# Designing a minibinder against minor tail protein

Target, minor tail protein: MTIAVNATKEALAAAYAGQATHASLHTGNPGTTGANEVSGGGYARKPLTWTPGASDGATAAAQVEFDVPAGTYTHVGLWSALTGGVFVDLYDIPTDIVMSVAGKIRVTPTYTQS

Starting binder: SNSSAAAAANGEGEVEVTPPQKSNSNEIMKVLSETPVGTKEQKKEAKKKLKDLRKKLKKEGKPPGSDAIWKVAYSLIDAAS

This is the structural model for those sequences.
Amino acid sequence: MTIAVNATKEALAAAYAGQATHASLHTGNPGTTGANEVSGGGYARKPLTWTPGASDGATAAAQVEFDVPAGTYTHVGLWSALTGGVFVDLYDIPTDIVMSVAGKIRVTPTYTQS
Amino acid sequence: SNSSAAAAANGEGEVEVTPPQKSNSNEIMKVLSETPVGTKEQKKEAKKKLKDLRKKLKKEGKPPGSDAIWKVAYSLIDAAS
């Protein structure tokens, strides 16, 4: 006997969202530890609010807005805390964002358990 | 990231992101969907496979996530009848 697939997808999506309470920006690959996180320029991690989607295993976080210095931003990170915490996961930004001046980056994280 | 870059000369960038297909929760789901859990011995083996998966992710340089998602996975095994 194996585990019920749909109930398991919902549980894992909720656990993913529950551990990933904050988003970060990175100027290079964060690896397994969350390396290359932005510093300075009014930057701070942003809290995430996850809302389950219509299908099993889908969830989406509300858009968050970061204040950032000029620079090149390549990845979004997910964390369990505003500072420190556990590095949960990363997203590769499909096209690097090059900020020629200090400004704002808006990020909408989504997740689908398959 | 891509080799081409988008300049944000007006000081505003925007992006929607999704996790990689090989995220830790997707790998956990694969183990759980493929592994029998009907007996105490099968539950023990399934938990061992999850422990091995967590170590494999770290060895491959992939973030394994927090204890919370692994505890959920273990509880799903224990709840199977």

All structures and effects on binding here are computed predictions, plausible but not measured.

## Trial 1: asparagine 26 to aspartate, proline 63 to asparagine

The predicted consequence of these binder replacements is a loss in complex formation. In the starting design, our baseline, Asn26 in helix 1 hydrogen-bonds to target Gln113 and Ser114, while loop residue Pro63 rests against target Phe87 and Asp89. The variant cannot be placed reliably on the target, so its contacts are unknown, and neither replacement is kept.

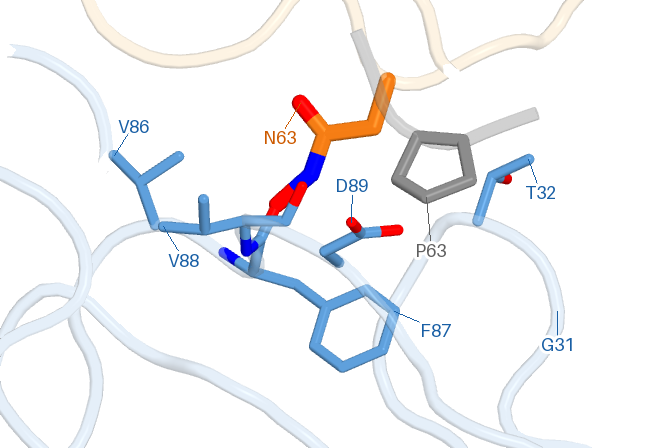
Proline 63 to asparagine near target Phe87 and Asp89, with the old side chain gray, the new one orange and target residues blue. Dashes in these pictures mark polar contacts in a single prediction; the text goes by what most predictions agree on, which may be fewer bonds.

## Trial 2: leucine 32 to valine, leucine 76 to valine

The double valine variant has far lower predicted affinity than the baseline. Leu32 in helix 1 touches target Ile3, and Leu76 in helix 3 meets target Thr8 and Ala11. Valine is shorter and less suited to helices, which may weaken both patches, although the new pose is too uncertain to tell. Both leucines stay.

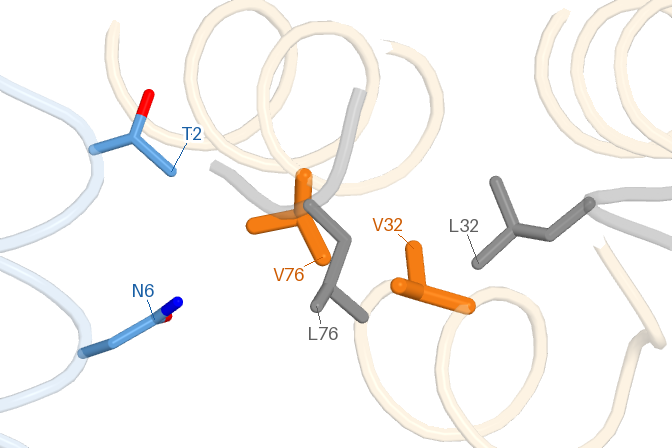
Leucines 32 and 76 to valine, with target Thr2 and Asn6 and the old binder overlaid on the new pose.

## Trial 3: valine 15 to glutamine, asparagine 26 to isoleucine

With this pair, the binder is expected to bind less tightly. Val15 lies in a strand that pairs with the target's, its side chain against target Ile97 and Val107. Polar glutamine may suit that greasy site poorly, and isoleucine cannot make the side-chain hydrogen bonds of Asn26. No dependable pose emerges to check either idea, and the baseline stands.

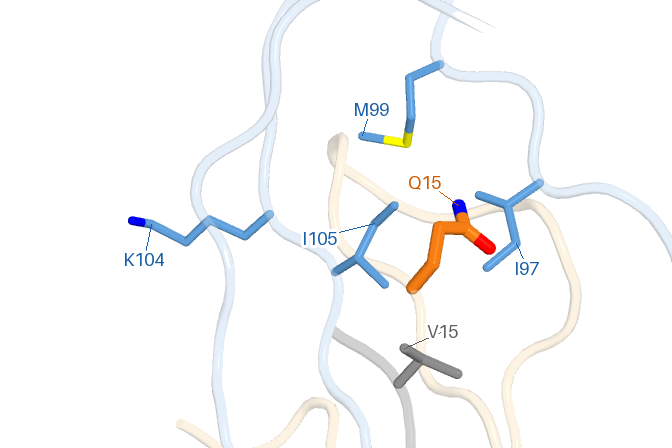
Valine 15 to glutamine near target Ile97 and Met99, with the old binder overlaid on the new pose.

## Trial 4: lysine 62 to arginine

Arginine at this loop position makes essentially no difference to predicted complex formation. Both side chains are positive and only graze target Thr32, so little changes locally. Some contacts shift elsewhere without net benefit, and Lys62 stays.

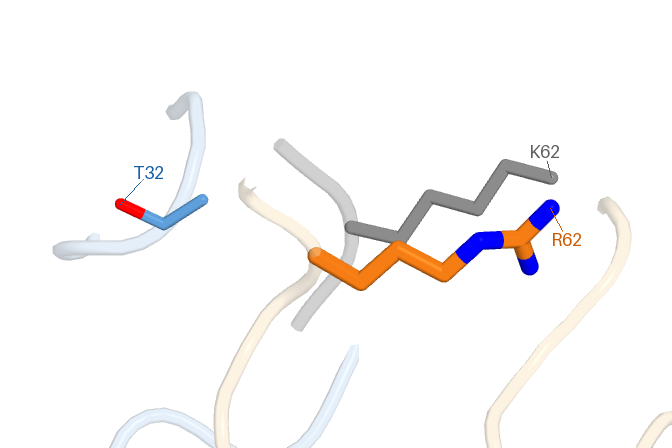
Lysine 62 to arginine beside target Thr32.

## Trial 5: asparagine 24 to phenylalanine, serine 33 to valine

This helix 1 variant has far higher predicted affinity and becomes the baseline. Asn24 hardly reaches target Tyr16 and Val88, whereas Phe24 packs against both and against target Asp89. Position 33 merely trades a faint contact with target Thr2 for one with Val5. An aromatic ring covering a largely hydrophobic patch is a plausible explanation, but the trial does not separate the two replacements.

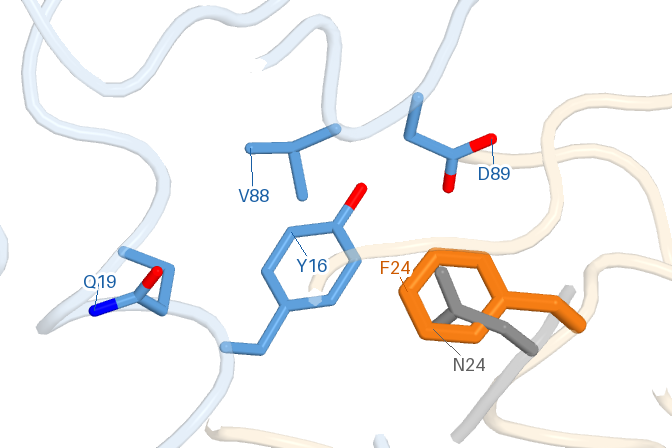
Asparagine 24 to phenylalanine among target Tyr16, Val88 and Asp89.

## Trial 6: methionine 29 to glutamine, isoleucine 69 to leucine

With these replacements, the binder is expected to bind far less tightly. Met29 in helix 1 lies along target Val5, Thr8, Lys9 and Leu12. Glutamine gives up Val5 and adds hydrogen bonds to target Gln113 and Ser114. In helix 3, Leu69 keeps target Ala15 and Tyr16 but loses Gln19. The new polar bonds apparently cannot make up for poorer packing, and the pair is dropped.

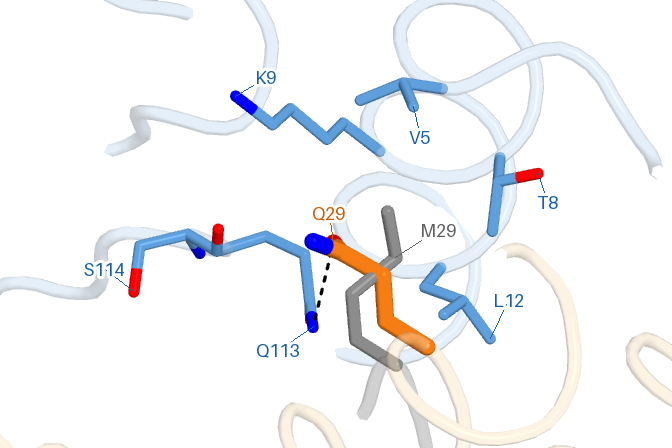
Methionine 29 to glutamine near target Val5, Leu12 and Gln113.

## Trial 7: serine 81 to glutamate

The predicted effect of a terminal glutamate on complex formation is a loss. Ser81 brushes target Met1, while Glu81 finds no lasting partner. Binder Asn26 also loses a hydrogen bond to target Ser114, but the contacts offer no clear explanation. Serine stays.

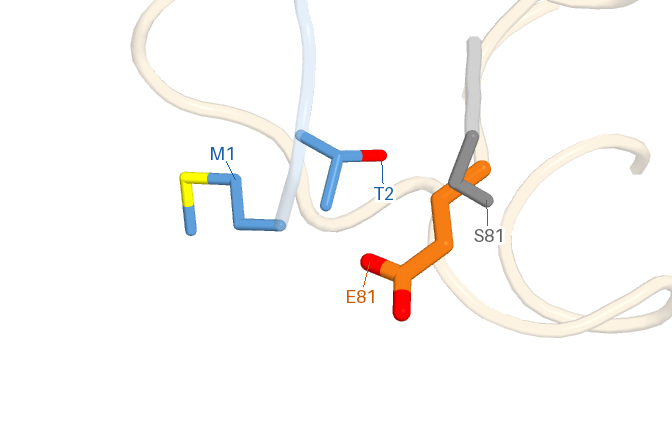
Serine 81 to glutamate near target Met1 and Thr2.

## Trial 8: glycine 13 to glutamine, serine 25 to valine

This variant has higher predicted affinity and becomes the baseline. In the strand, Gly13 offers only backbone hydrogen bonds, whereas Gln13 also lies against target Met99 and hydrogen-bonds to Val98 and Ser100. In helix 1, Val25 exchanges serine's hydrogen bonds to target Tyr111 and Gln113 for nonpolar contact spanning Leu12, Tyr16 and Tyr111. Added packing at either site could account for the gain.

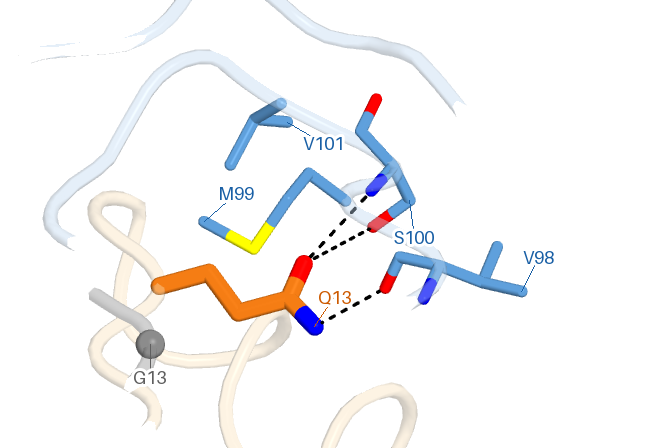
Glycine 13 to glutamine near target Val98, Met99 and Ser100, with the old binder overlaid on the new pose.

## Trial 9: valine 17 to threonine

With threonine in the strand, the binder is expected to bind about as tightly. Val17 meets target Ile97 and Val107 in the baseline, while Thr17 meets target Tyr91, suggesting a shift in strand alignment. Threonine's similar branched shape may explain the tolerance. Valine stays.

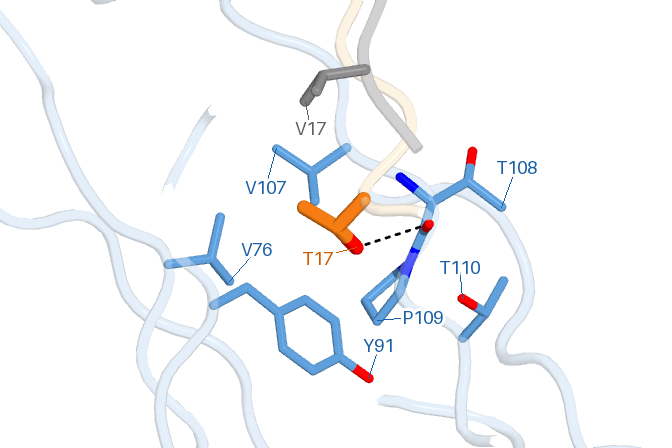
Valine 17 to threonine near target Tyr91 and Val107, with the old binder overlaid on the new pose.

## Trial 10: alanine 8 to tyrosine, proline 63 to tyrosine

The two loop tyrosines bring a large predicted loss in complex formation. Position 8 has no stable target contact before or after. Pro63 sits against target Phe87, Asp89 and Leu90; Tyr63 keeps Phe87, hydrogen-bonding to its backbone, but swaps the others for Thr32 and Val88. Losing proline's compact, rigid ring may be the cost, though Tyr8 could contribute. Neither is kept.

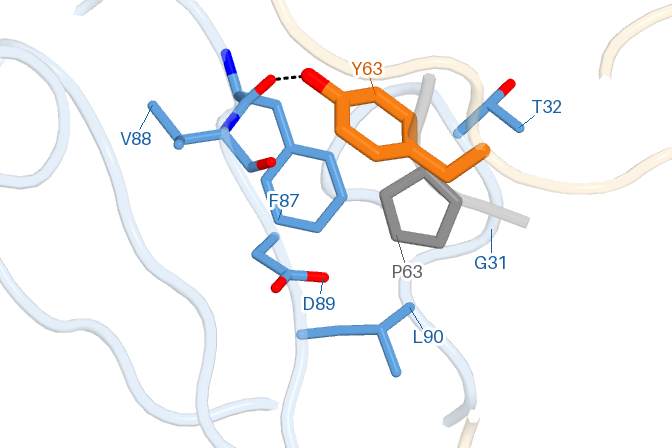
Proline 63 to tyrosine among target Thr32, Phe87, Asp89 and Leu90.

## Trial 11: valine 37 to leucine

The Leu37 variant has higher predicted affinity and becomes the baseline. In its loop, Val37 makes a backbone hydrogen bond with target Met1 and touches Thr2, yet leucine holds no persistent contact. Binder Gly11 and Gln13 gain contacts with target Lys104, Ile97 and Arg106, but these also appear in trials 9 and 10, so the contacts leave the improvement unexplained.

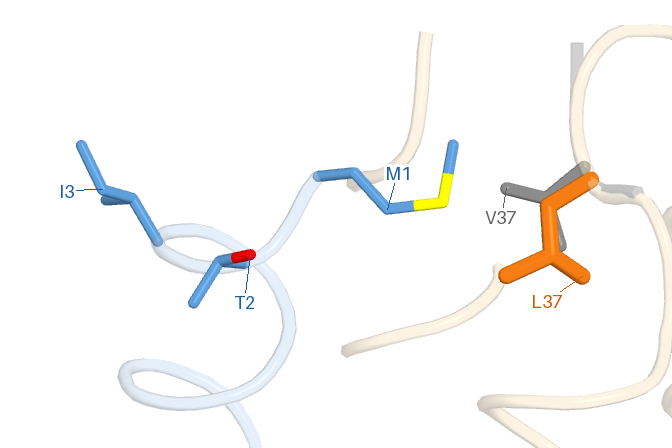
Valine 37 to leucine near target Met1, Thr2 and Ile3.

## Trial 12: phenylalanine 24 to arginine, valine 33 to isoleucine

With this pair, the binder is expected to bind far less tightly. Arg24 keeps target Tyr16 and forms a salt bridge with Asp89 but loses Val88, while neighboring binder Val25 loses target Tyr16 and Tyr111. Ile33 makes fuller contact with target Val5. A charge pair seems a poor substitute for the hydrophobic cluster, and the baseline stands.

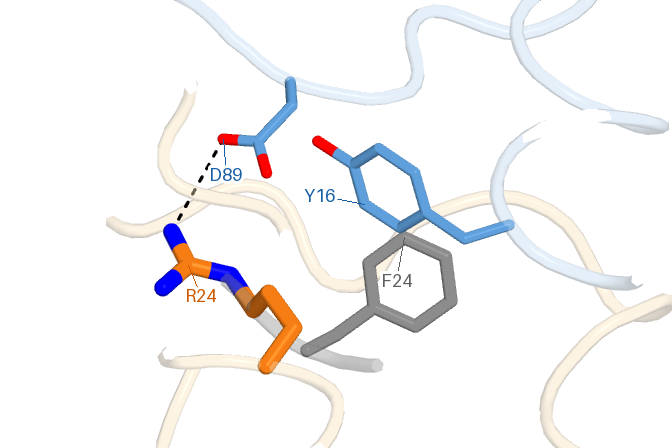
Phenylalanine 24 to arginine near target Tyr16 and Asp89, with the old binder overlaid on the new pose.

## Trial 13: proline 63 to aspartate

Aspartate here causes a large predicted loss in complex formation. Packing against target Phe87, Asp89 and Leu90 gives way to a glancing contact with Thr32, and several strand contacts disappear. Loop flexibility and repulsion from target Asp89 may add to the penalty. This single replacement supports the value of Pro63, which trials 1 and 10 only suggest. Proline stays.

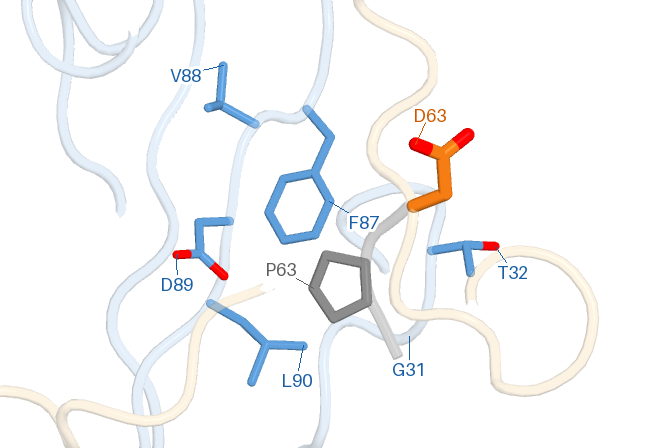
Proline 63 to aspartate near target Phe87, Asp89 and Leu90.

## Trial 14: asparagine 10 to phenylalanine, leucine 76 to tyrosine

The doubly aromatic variant has lower predicted affinity than the baseline. Loop position 10 makes no steady contact in either form. Leu76 meets target Ala11 and Leu12, whereas tyrosine leaves Leu12 and spreads onto Ile3, Ala7 and Thr8. Together with trial 2, this hints that leucine's size fits best, though neither trial isolates it. Both replacements are dropped.

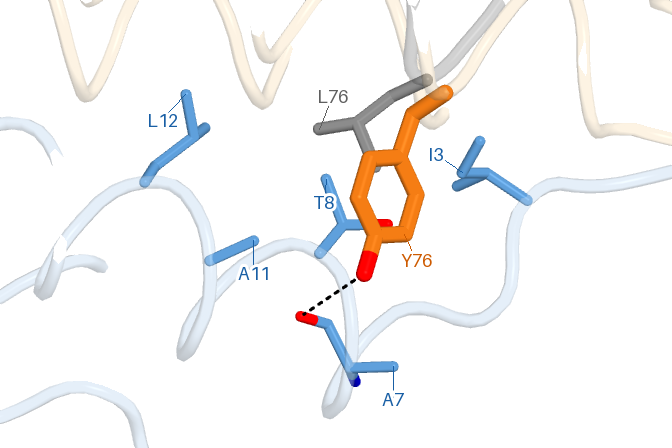
Leucine 76 to tyrosine among target Ile3, Thr8, Ala11 and Leu12.

## Trial 15: glutamate 16 to lysine

With lysine in the strand, the binder is expected to bind about as tightly. Both residues lie against target Thr110, and lysine also reaches Thr108. These partners are uncharged, which may be why reversing the charge matters little. Glu16 stays.

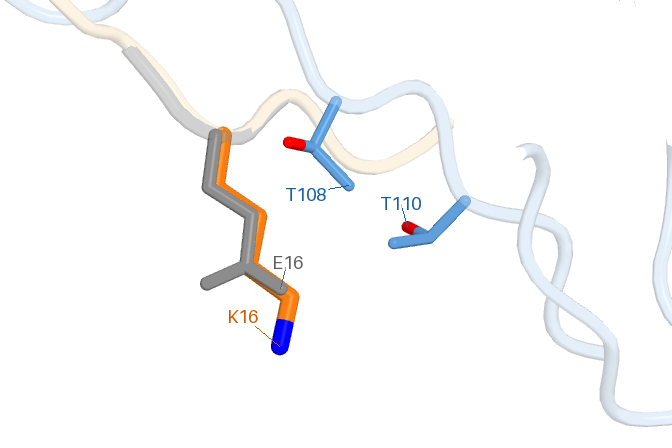
Glutamate 16 to lysine beside target Thr108 and Thr110.

## Trial 16: glutamine 13 to glycine, phenylalanine 24 to valine

The predicted consequence of shrinking both residues is a large loss in complex formation. Gly13 preserves backbone bonds to target Lys104 and Arg106 but loses the packing on Ile97 and Met99. Val24 scarcely reaches target Val88 and misses Tyr16 and Asp89, suggesting that this site needs size as well as hydrophobicity. Either replacement may contribute, and neither is kept.

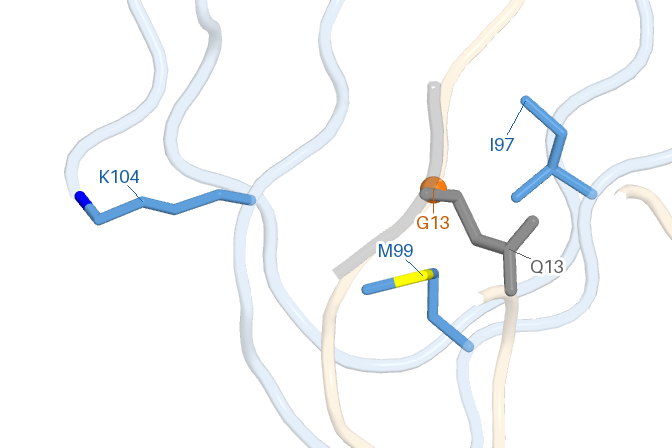
Glutamine 13 to glycine near target Ile97, Met99 and Lys104.

## Trial 17: valine 25 to methionine

The Met25 variant has lower predicted affinity than the baseline. It retains valine's contacts with target Tyr16 and Tyr111, adding Leu12 and a backbone hydrogen bond to Gln113. However, binder Phe24 loses target Val88, so the longer side chain may disturb its neighbor's fit. Valine stays.

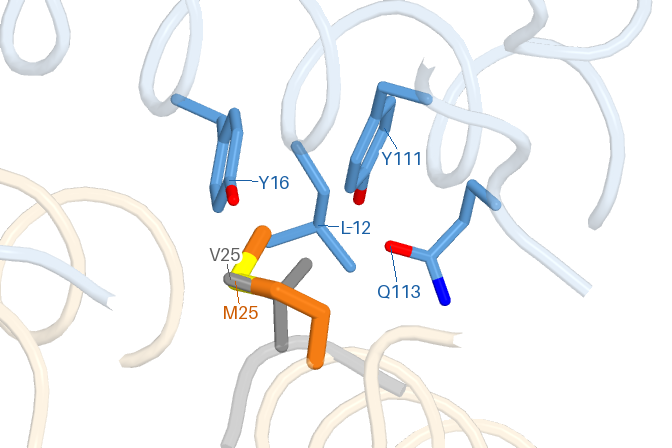
Valine 25 to methionine among target Leu12, Tyr16, Tyr111 and Gln113.

## Trial 18: glutamate 12 to isoleucine, methionine 29 to glutamate

With these replacements, the binder is expected to bind less tightly. In the strand, Ile12 touches target Arg106 but cannot keep glutamate's salt bridge. Glu29 gains a salt bridge to target Lys9 while losing Val5 and Thr8. As in trial 6, a polar residue may suit position 29 poorly, though the change at position 12 could also matter. The baseline stands.

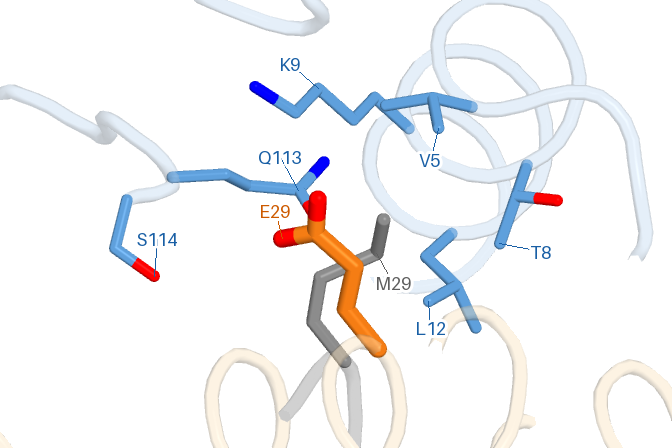
Methionine 29 to glutamate near target Val5, Thr8, Lys9 and Leu12.

## The final design

The best design is the one from trial 11, with far stronger predicted binding than the start and a confidently modelled interface. It carries glycine 13 to glutamine, asparagine 24 to phenylalanine, serine 25 to valine, serine 33 to valine and valine 37 to leucine.

Final binder: SNSSAAAAANGEQEVEVTPPQKSFVNEIMKVLVETPLGTKEQKKEAKKKLKDLRKKLKKEGKPPGSDAIWKVAYSLIDAAS

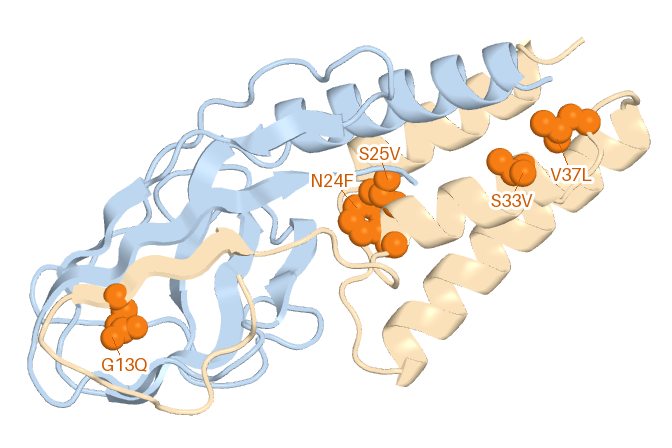
The final complex, with the target pale blue, the binder pale orange and side chains that differ from the start as orange spheres.

## What this target wants from a binder

The predictions favor a binder strand whose backbone pairs with target Lys104 through Thr110. Binder Gln13, Val15 and Val17 cover the adjacent hydrophobic surface, and Glu12 offers a negative charge to target Arg106. Lysine at position 16 and threonine at 17 are tolerated.

Around the target helix, they favor well-sized nonpolar side chains: an aromatic ring at binder position 24 against target Tyr16 and Val88, compact valine at 25 against target Tyr16 and Tyr111, and binder Met29, Ile69 and Leu76 along target Val5 through Gln19. Binder Pro63 suits the patch at target Phe87, Asp89 and Leu90. Binder Leu37 is also favored, for unclear reasons.

The predictions argue against replacing Pro63 or lengthening Val25 and, less firmly because the evidence comes from paired replacements, against small or charged residues at 24, polar ones at 15 or 29, and resizing Leu76. Variants that gain a hydrogen bond or salt bridge at the expense of existing nonpolar packing are repeatedly predicted to bind less tightly.